Engineer: The target is a DUF3795 domain-containing protein from Bacillota: MNITRCGYCCDLCKAFEPNIKENDQRKELSKAWKDYYDLDILEEDIHCDGCRCEKENRKLIDTNCSVRKCVIEENLNHCGECNKYPCSTFNQRQGLSANEAKEKLGENYDASKYNEYLLAYDNKSRIDEYKKINFNK

The starting nanobody, numbered sequentially along its chain, is: QWQLVESGGGLVQAGGSLRLSCTASGFTASSFNNGWYRQTAGNEREWVAFILLAGRTDYADSVKGRFTISRDNAKNTVYLQMNSLKPEDTAVYYCAAFRVLVGGETHWGQGTPVTVSS

The two are predicted to dock like this:
Amino acid sequence: MNITRCGYCCDLCKAFEPNIKENDQRKELSKAWKDYYDLDILEEDIHCDGCRCEKENRKLIDTNCSVRKCVIEENLNHCGECNKYPCSTFNQRQGLSANEAKEKLGENYDASKYNEYLLAYDNKSRIDEYKKINFNK
Amino acid sequence: QWQLVESGGGLVQAGGSLRLSCTASGFTASSFNNGWYRQTAGNEREWVAFILLAGRTDYADSVKGRFTISRDNAKNTVYLQMNSLKPEDTAVYYCAAFRVLVGGETHWGQGTPVTVSS
């Protein structure tokens, strides 16, 4: 599983460059981003090489991520390895869980659309599960 | 243009209450994770409270039980109700909005001073 420093999942993200090459769903992603996050990003402008890409000319959706600096400075792989988690810096980047998306959208919530296009950004659930597994080890 | 404007700050005696308001213009506050921060001279801004996209709230330990963050989507306004104020709550209070998926889109207000006298 290829996850970012704040816990987004690149494997599920339709903006991630390998996923675009395999099956270009940016038109659907652009609409889902508008419907759930009120983002106005055109499909042709969607491209992300991933938070962990080291190429000089890399393209990122998030160009100034507050979590990336913190995680790097603490010499961690992601927020799940931090004993201060959850914190205000992580909360800046916290996306919608399925329950939160349903609560926010009400009758406009579409579970199939959420699972296909937006589950990638449910970082809190993913980090919480990581900590639960590693705490129990 | 995008703007956050704080209001409601002022001078209050210890034990008193104030309600801070933060009105967004040029963007929809509920499309962002919203927070209140505070700053005293010579120090970095300190996080006080968050209200997230779906309305979940979280608080710094120093204000839990005394402060309440809320959001009125119809007025595009985020509030901080501050009760049982202490002299150590004296600071300039800033509201902030953080866009979740597109980092770097962060909006800050200019701040509203709060002074709590003993």

Analyst: All structures and binding effects discussed here are computed predictions, not measurements.

Engineer: The first trial is E105I, at a CDR3 glutamate with no stable target contact. What happens?

Analyst: It is predicted to be harmful. Isoleucine finds no partner either, while binder Asn33 and Tyr37 lose hydrogen bonds, so the effect may be indirect. The starting design remains the current lead.

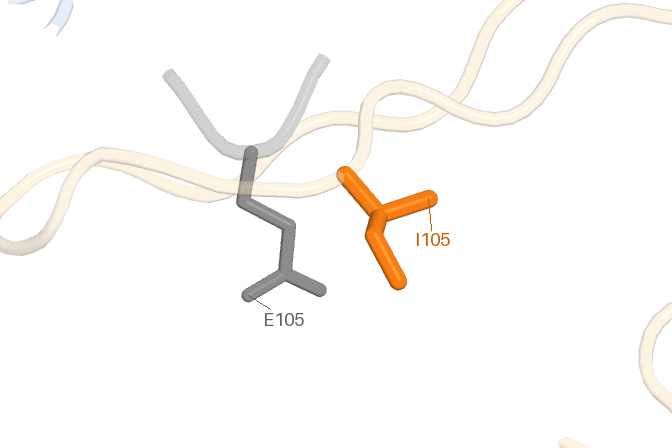
E105I is shown with the old side chain gray and the new orange; target residues, blue elsewhere, are too distant to appear. Each close-up shows one of several predicted models, with close polar atoms joined by dashes; some don't hold up in repeat predictions, and the text doesn't count them.

Engineer: And R56G? This CDR2 arginine hydrogen-bonds to target Gln94 and rests against Lys124.

Analyst: It is predicted to strengthen binding and becomes the current lead. Glycine gives up both contacts, while binder Val102 reaches target Ile61. Other contacts disappear too, so the gain has no clear explanation.

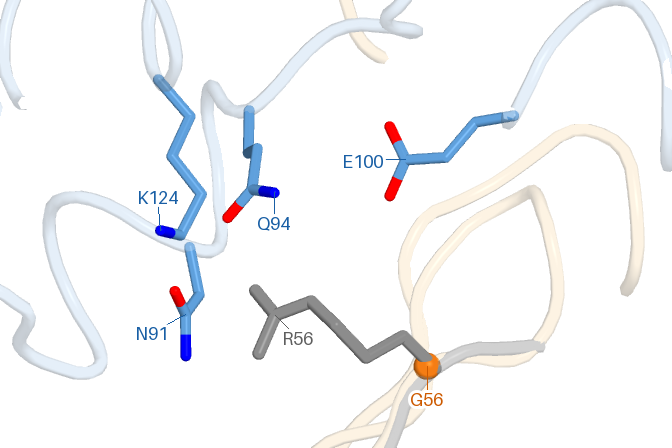
R56G is shown with target Asn91, Gln94, Glu100 and Lys124.

Engineer: What about S30G, F50P, L53D and F98Y? On the target, the serine's backbone bonds to Lys104, the leucine touches Tyr37 and Leu96, and the phenylalanines cover Asn91 and Gln92.

Analyst: This design is far less likely to bind, by the model. It cannot be placed reliably, so its contacts are unknown. Proline may distort a strand, or aspartate may suit the hydrophobic patch poorly.

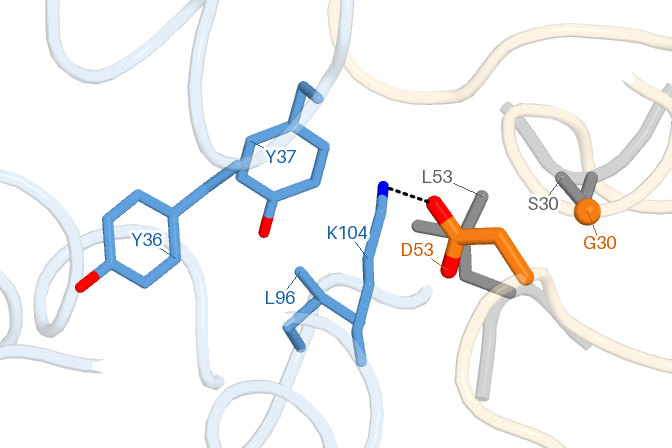
L53D and S30G are shown with target Tyr37, Leu96 and Lys104.

Engineer: How do A29V and A54I fare? Binder Ala29 has no lasting contact, and Ala54 touches target Glu100.

Analyst: They are expected to reduce affinity sharply. Valine stays uninvolved, while isoleucine meets target Glu100 and Lys104. Hydrophobic bulk beside charged residues may be the problem, though neither edit is isolated.

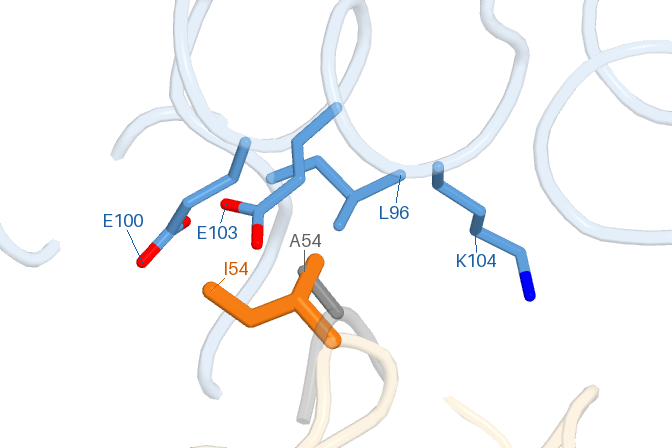
A54I is shown with target Leu96, Glu100, Glu103 and Lys104.

Engineer: Next come L52G, A54G, G56Y and G103D. The leucine touches target Gln94 and the alanine Glu100. Binder Gly56 is free, and Gly103 shares a backbone hydrogen bond with target Ile61.

Analyst: Together they are predicted to be helpful, and all four enter the current lead. The new glycines make little contact, while tyrosine lies against target Gln94 and Lys124. Aspartate keeps the backbone bond and adds hydrogen bonds to target Thr63, despite the like charge of nearby Asp62. Those bonds or a roomier CDR2 could explain the gain.

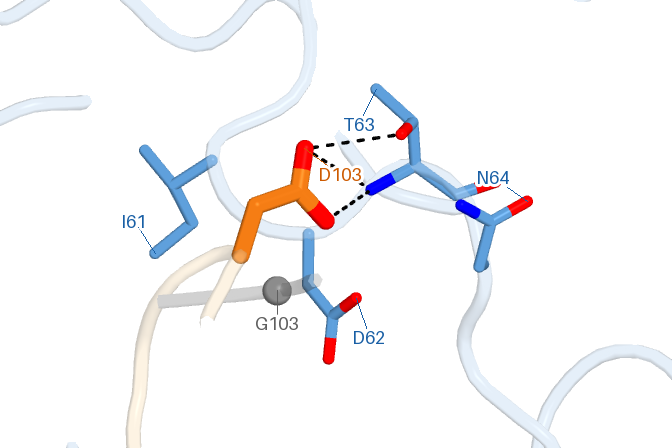
G103D is shown with target Ile61, Asp62, Thr63 and Asn64.

Engineer: What does L53D do alone? The leucine sits against target Tyr37 and Leu96, with its backbone bonded to Lys104.

Analyst: It is predicted to weaken binding greatly. Aspartate forms a salt bridge with target Lys104 but leaves target Tyr37, and binder positions 30 and 53 lose their backbone bonds to that lysine. A charge pair apparently cannot repay those losses and the cost of stripping water from a carboxylate.

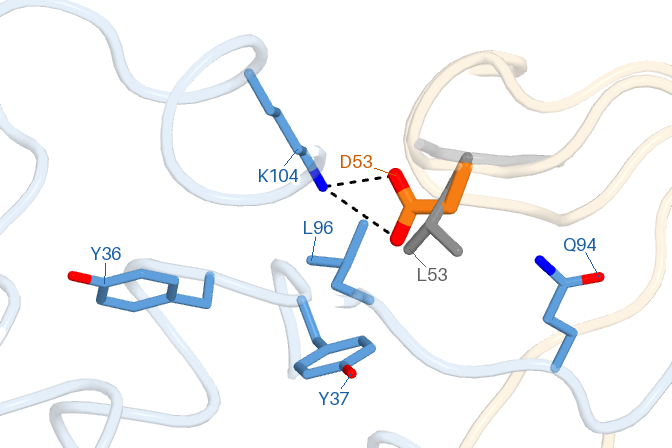
L53D is shown with target Tyr37, Leu96 and Lys104.

Engineer: And D58I, R99I, L101S and V102L? The aspartate grazes target Pro86 and Asn91. In CDR3, arginine bonds to the backbone of target Tyr37 and Asp38, leucine nestles among Tyr8, Trp33, Tyr37, Leu39 and Tyr121, and valine meets Trp33, Leu39, Ile41 and Ile61.

Analyst: The set is predicted to be very harmful, and no dependable binding arrangement emerges. Losing the leucine's hydrophobic bulk and the arginine's hydrogen bonds is a plausible cause.

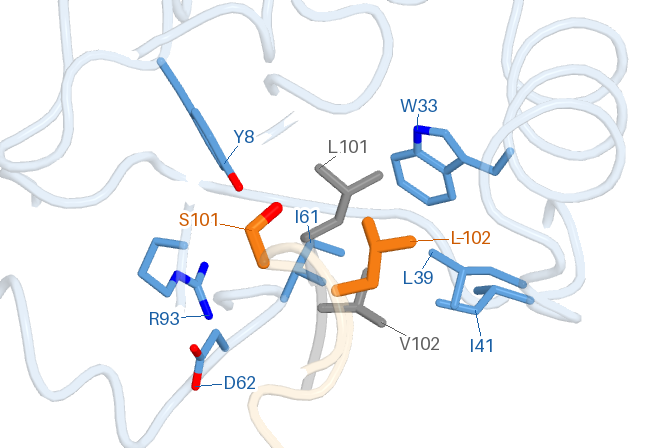
L101S and V102L are shown with target Tyr8, Trp33, Leu39 and Ile41.

Engineer: What of S31K and F50S? The CDR1 serine hydrogen-bonds to target Asp38, and the phenylalanine leans on Asn91.

Analyst: They are expected to reduce affinity. Both replacements touch the same partners, but lysine forms neither a hydrogen bond nor a salt bridge with target Asp38. The missing bond or the missing aromatic ring could be responsible.

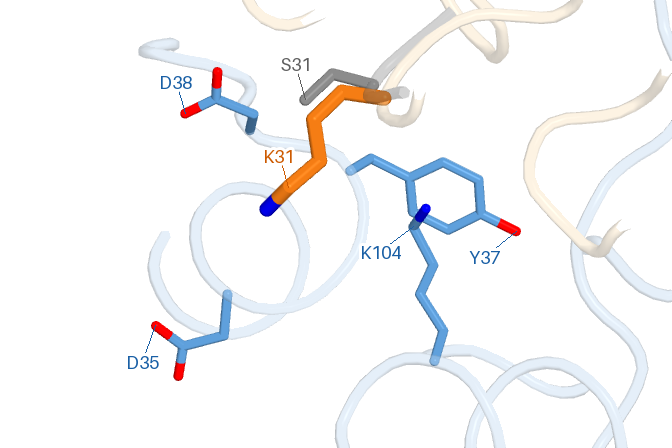
S31K is shown with target Asp35, Tyr37, Asp38 and Lys104.

Engineer: Consider N33R, F50V, G54V and F98D. The asparagine bonds to the backbone of target Asn91, Gln92 and Gln94, the phenylalanines touch Asn91 and Gln92, and the glycine skims Leu96 and Glu100.

Analyst: By the model, this design is much less likely to bind. Arginine merely touches target Gln92, binder positions 50 and 98 disengage, and Val54 meets target Glu100. The loosened hold around target Gln92 probably contributes.

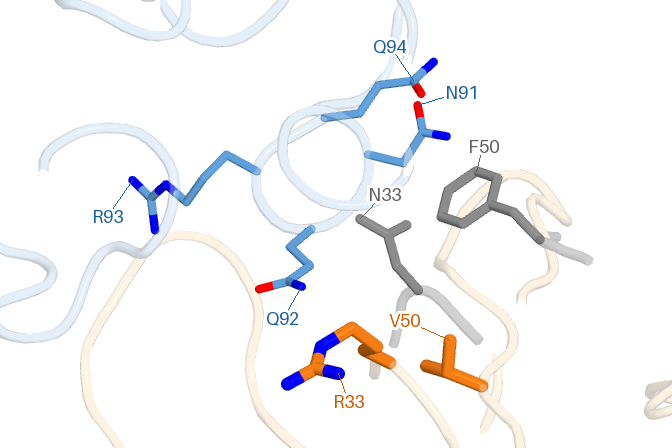
N33R and F50V are shown with target Asn91, Gln92, Arg93 and Gln94.

Engineer: How about T28N and L101A? The threonine brushes target Asp38, while the leucine fills the aromatic cluster and bonds through its backbone to target Arg93.

Analyst: The pair is predicted to weaken binding. Asparagine remains peripheral. Alanine keeps target Tyr37, Tyr121 and Arg93 and gains a backbone bond to Tyr8, but no longer reaches Trp33 or Leu39. An underfilled pocket is the likely cost.

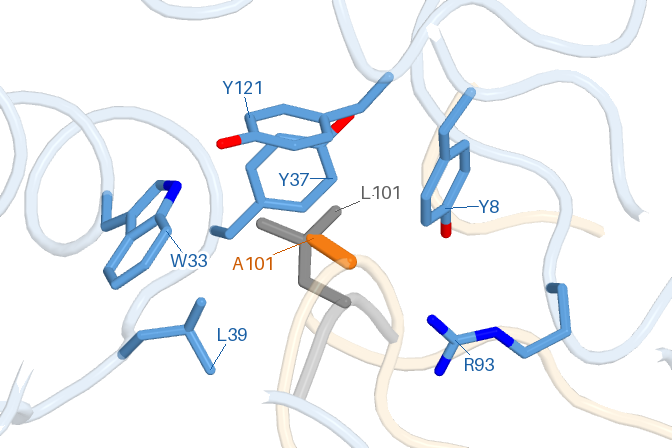
L101A is shown with target Tyr8, Trp33, Tyr37, Leu39 and Tyr121.

Engineer: And N33I with F50L? The asparagine holds the target backbone around Gln92, and the phenylalanine contacts Asn91.

Analyst: They are predicted to be strongly harmful. Leucine still meets target Asn91 and isoleucine touches Gln92, but a hydrocarbon side chain cannot make the asparagine's hydrogen bonds. That again suggests binder Asn33 matters, although position 50 changes both times.

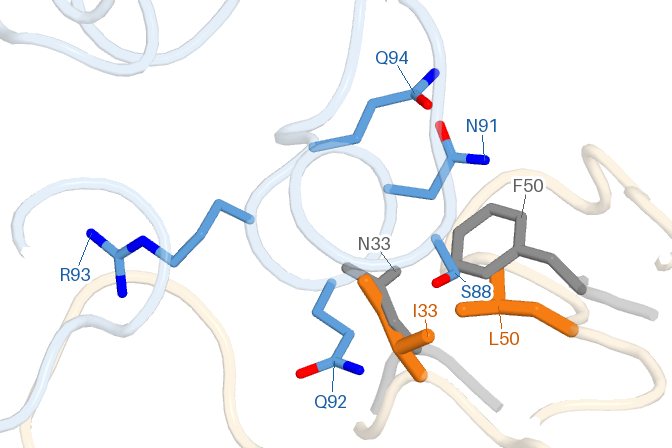
N33I and F50L are shown with target Asn91, Gln92 and Gln94.

Engineer: What follows from A29V and Y56R? The alanine has no regular partner, and the tyrosine lies against target Gln94 and Lys124.

Analyst: They are expected to enhance affinity, and both join the current lead. Valine stays off the target. Arginine hydrogen-bonds to target Asn91 and Gln94 despite the nearby positive Lys124, and binder Asp58 gains a bond to target Asn91. Since removing this arginine scores as a gain earlier, it may fit better beside the glycines now at 52 and 54, though valine could contribute indirectly.

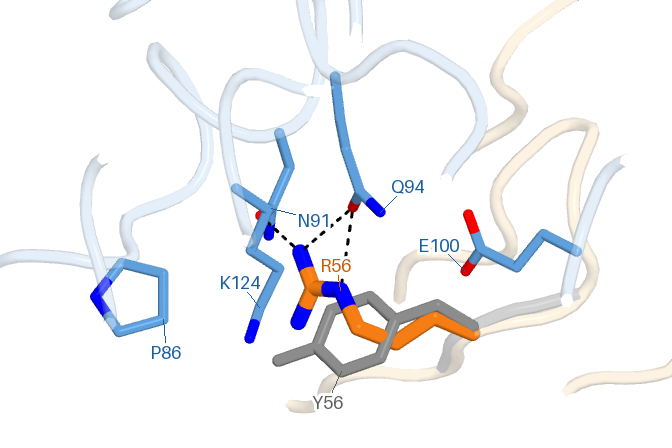
Y56R is shown with target Asn91, Gln94, Glu100 and Lys124.

Engineer: What about D103T? The aspartate bonds to target Ile61 and Thr63 and sits near the negative Asp62.

Analyst: It is predicted to be harmless, with no real gain, so the current lead keeps aspartate. Threonine bonds to target Asp62 instead and touches Arg93. New contacts and relief from repulsion may offset the lost bonds.

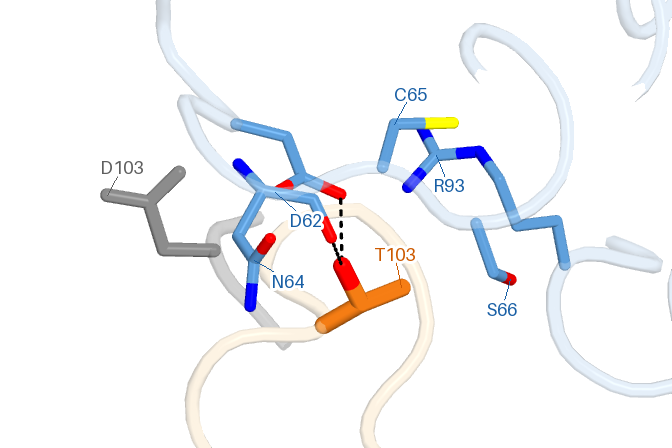
D103T is shown near target Asp62, Asn64 and Arg93, with the old binder laid onto the new pose.

Engineer: Then V29A, G52F, G54A and D103G? Binder Val29 and Gly52 lack firm contacts, Gly54 skims target Leu96 and Glu100, and the aspartate holds target Ile61 and Thr63.

Analyst: The combination is less likely to bind, by the model. Phenylalanine reaches target Asn91 and Gln94, alanine touches Glu100, and glycine keeps only the Ile61 bond. Binder Arg56 gains a salt bridge to target Glu100, but it and binder Asp58 release target Asn91. Crowding in CDR2 or losing target Thr63 may be responsible.

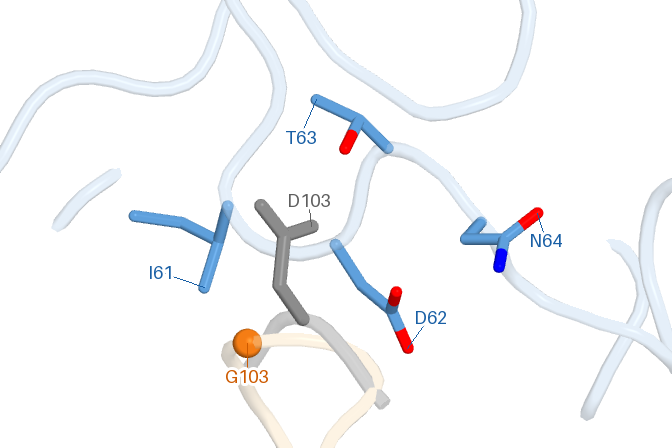
D103G is shown with target Ile61, Asp62, Thr63 and Asn64.

Engineer: How does F98W fare? This CDR3 phenylalanine rests on target Gln92.

Analyst: It is expected to reduce affinity greatly. Tryptophan keeps that contact and bonds to the same residue's backbone, but binder Asn33 loses its bonds to target Gln92 and Gln94. The larger ring seems to disrupt a more valuable network.

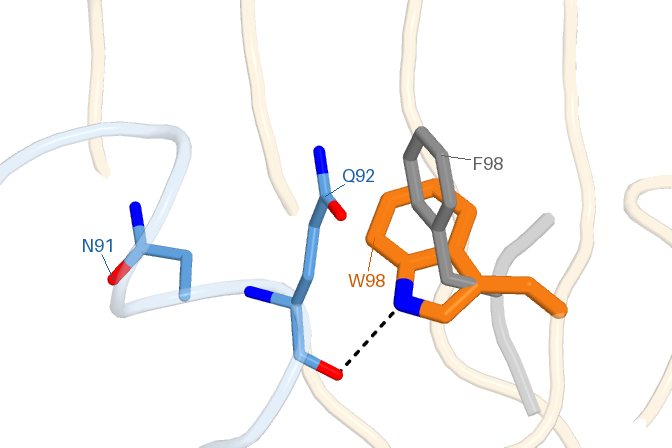
F98W is shown with target Asn91 and Gln92.

Engineer: And L53K with G54S? The leucine contacts target Tyr37, Leu96 and Lys104, while the glycine hardly reaches Leu96 and Glu100.

Analyst: They are predicted to weaken binding severely. Lysine retains the hydrophobic contacts but brings positive charge beside target Lys104 and loses the backbone bond to it. Serine meets target Glu100. Repulsion, crowding or both could be at work.

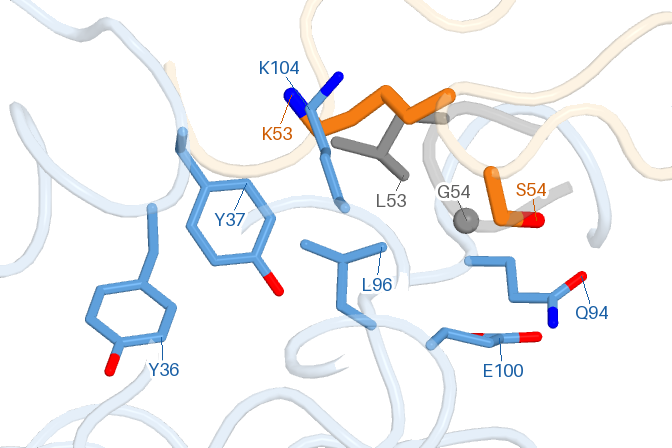
L53K and G54S are shown with target Tyr37, Leu96, Glu100 and Lys104.

Engineer: What about G54V, R56N, V102P and E105Y? The glycine grazes target Leu96 and Glu100, the arginine bonds to Asn91 and Gln94, the valine touches Leu39 and Ile41, and the glutamate is free.

Analyst: These are predicted to be very harmful. Proline adds contacts and tyrosine makes none. Asparagine only brushes target Gln94, while the new valine presses on target Glu100 and Glu103. The CDR2 changes may outweigh anything proline offers.

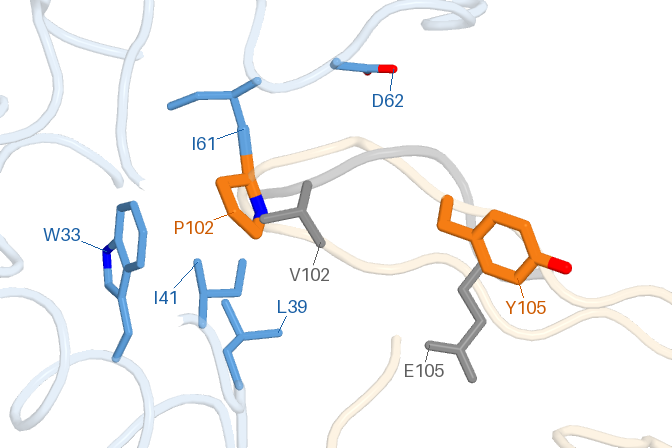
V102P and E105Y are shown with target Trp33, Leu39, Ile41, Ile61 and Asp62.

Engineer: And G52L with D103G? The glycine has no settled contact, and the aspartate bonds to target Ile61 and Thr63.

Analyst: They are expected to reduce affinity. Leucine touches target Asn91 and Gln94, while glycine trades the aspartate's contacts for a backbone bond to target Asp62. This supports keeping binder Gly52 and Asp103 together without showing which matters more.

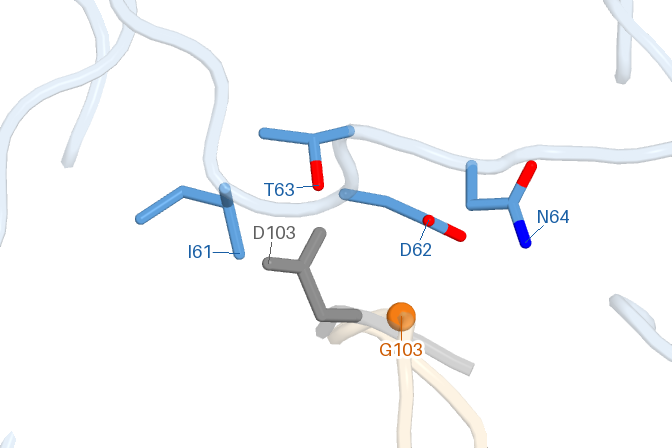
D103G is shown beside target Ile61, Asp62, Thr63 and Asn64.

Engineer: Which design is best overall?

Analyst: The current lead, which is far more likely to bind than the start, by the model. It carries A29V, L52G, A54G and G103D, with Arg56 restored, and its interface is confidently predicted.

Its sequence is: QWQLVESGGGLVQAGGSLRLSCTASGFTVSSFNNGWYRQTAGNEREWVAFIGLGGRTDYADSVKGRFTISRDNAKNTVYLQMNSLKPEDTAVYYCAAFRVLVDGETHWGQGTPVTVSS

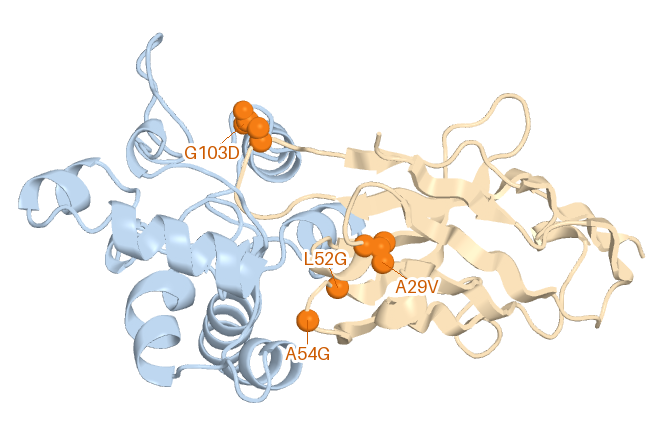
The final complex is shown with the target pale blue, the binder pale orange and side chains that differ from the start as orange spheres.

Engineer: What does this target want from a binder?

Analyst: The predictions favor hydrophobic binder residues on the target's nonpolar patches: Leu101 in the aromatic pocket, Val102 beside it, and Leu53 against target Tyr37 and Leu96. Around target Asn91 to Gln94, they favor hydrogen bonds from binder Asn33, Arg56 and Asp58, flanked by Phe50 and Phe98, with glycines at 52 and 54 apparently leaving room. Binder Ser31 and Arg99 supply polar contacts around target Asp38, and binder position 103 accepts aspartate or threonine.

They argue against charge at binder position 53 and tryptophan at 98. Less certainly, because those edits come in groups, they disfavor bulk at 54, shrinking Leu101 and replacing Asn33. An added contact seems to be worth little when it displaces existing hydrogen bonds to the target's backbone.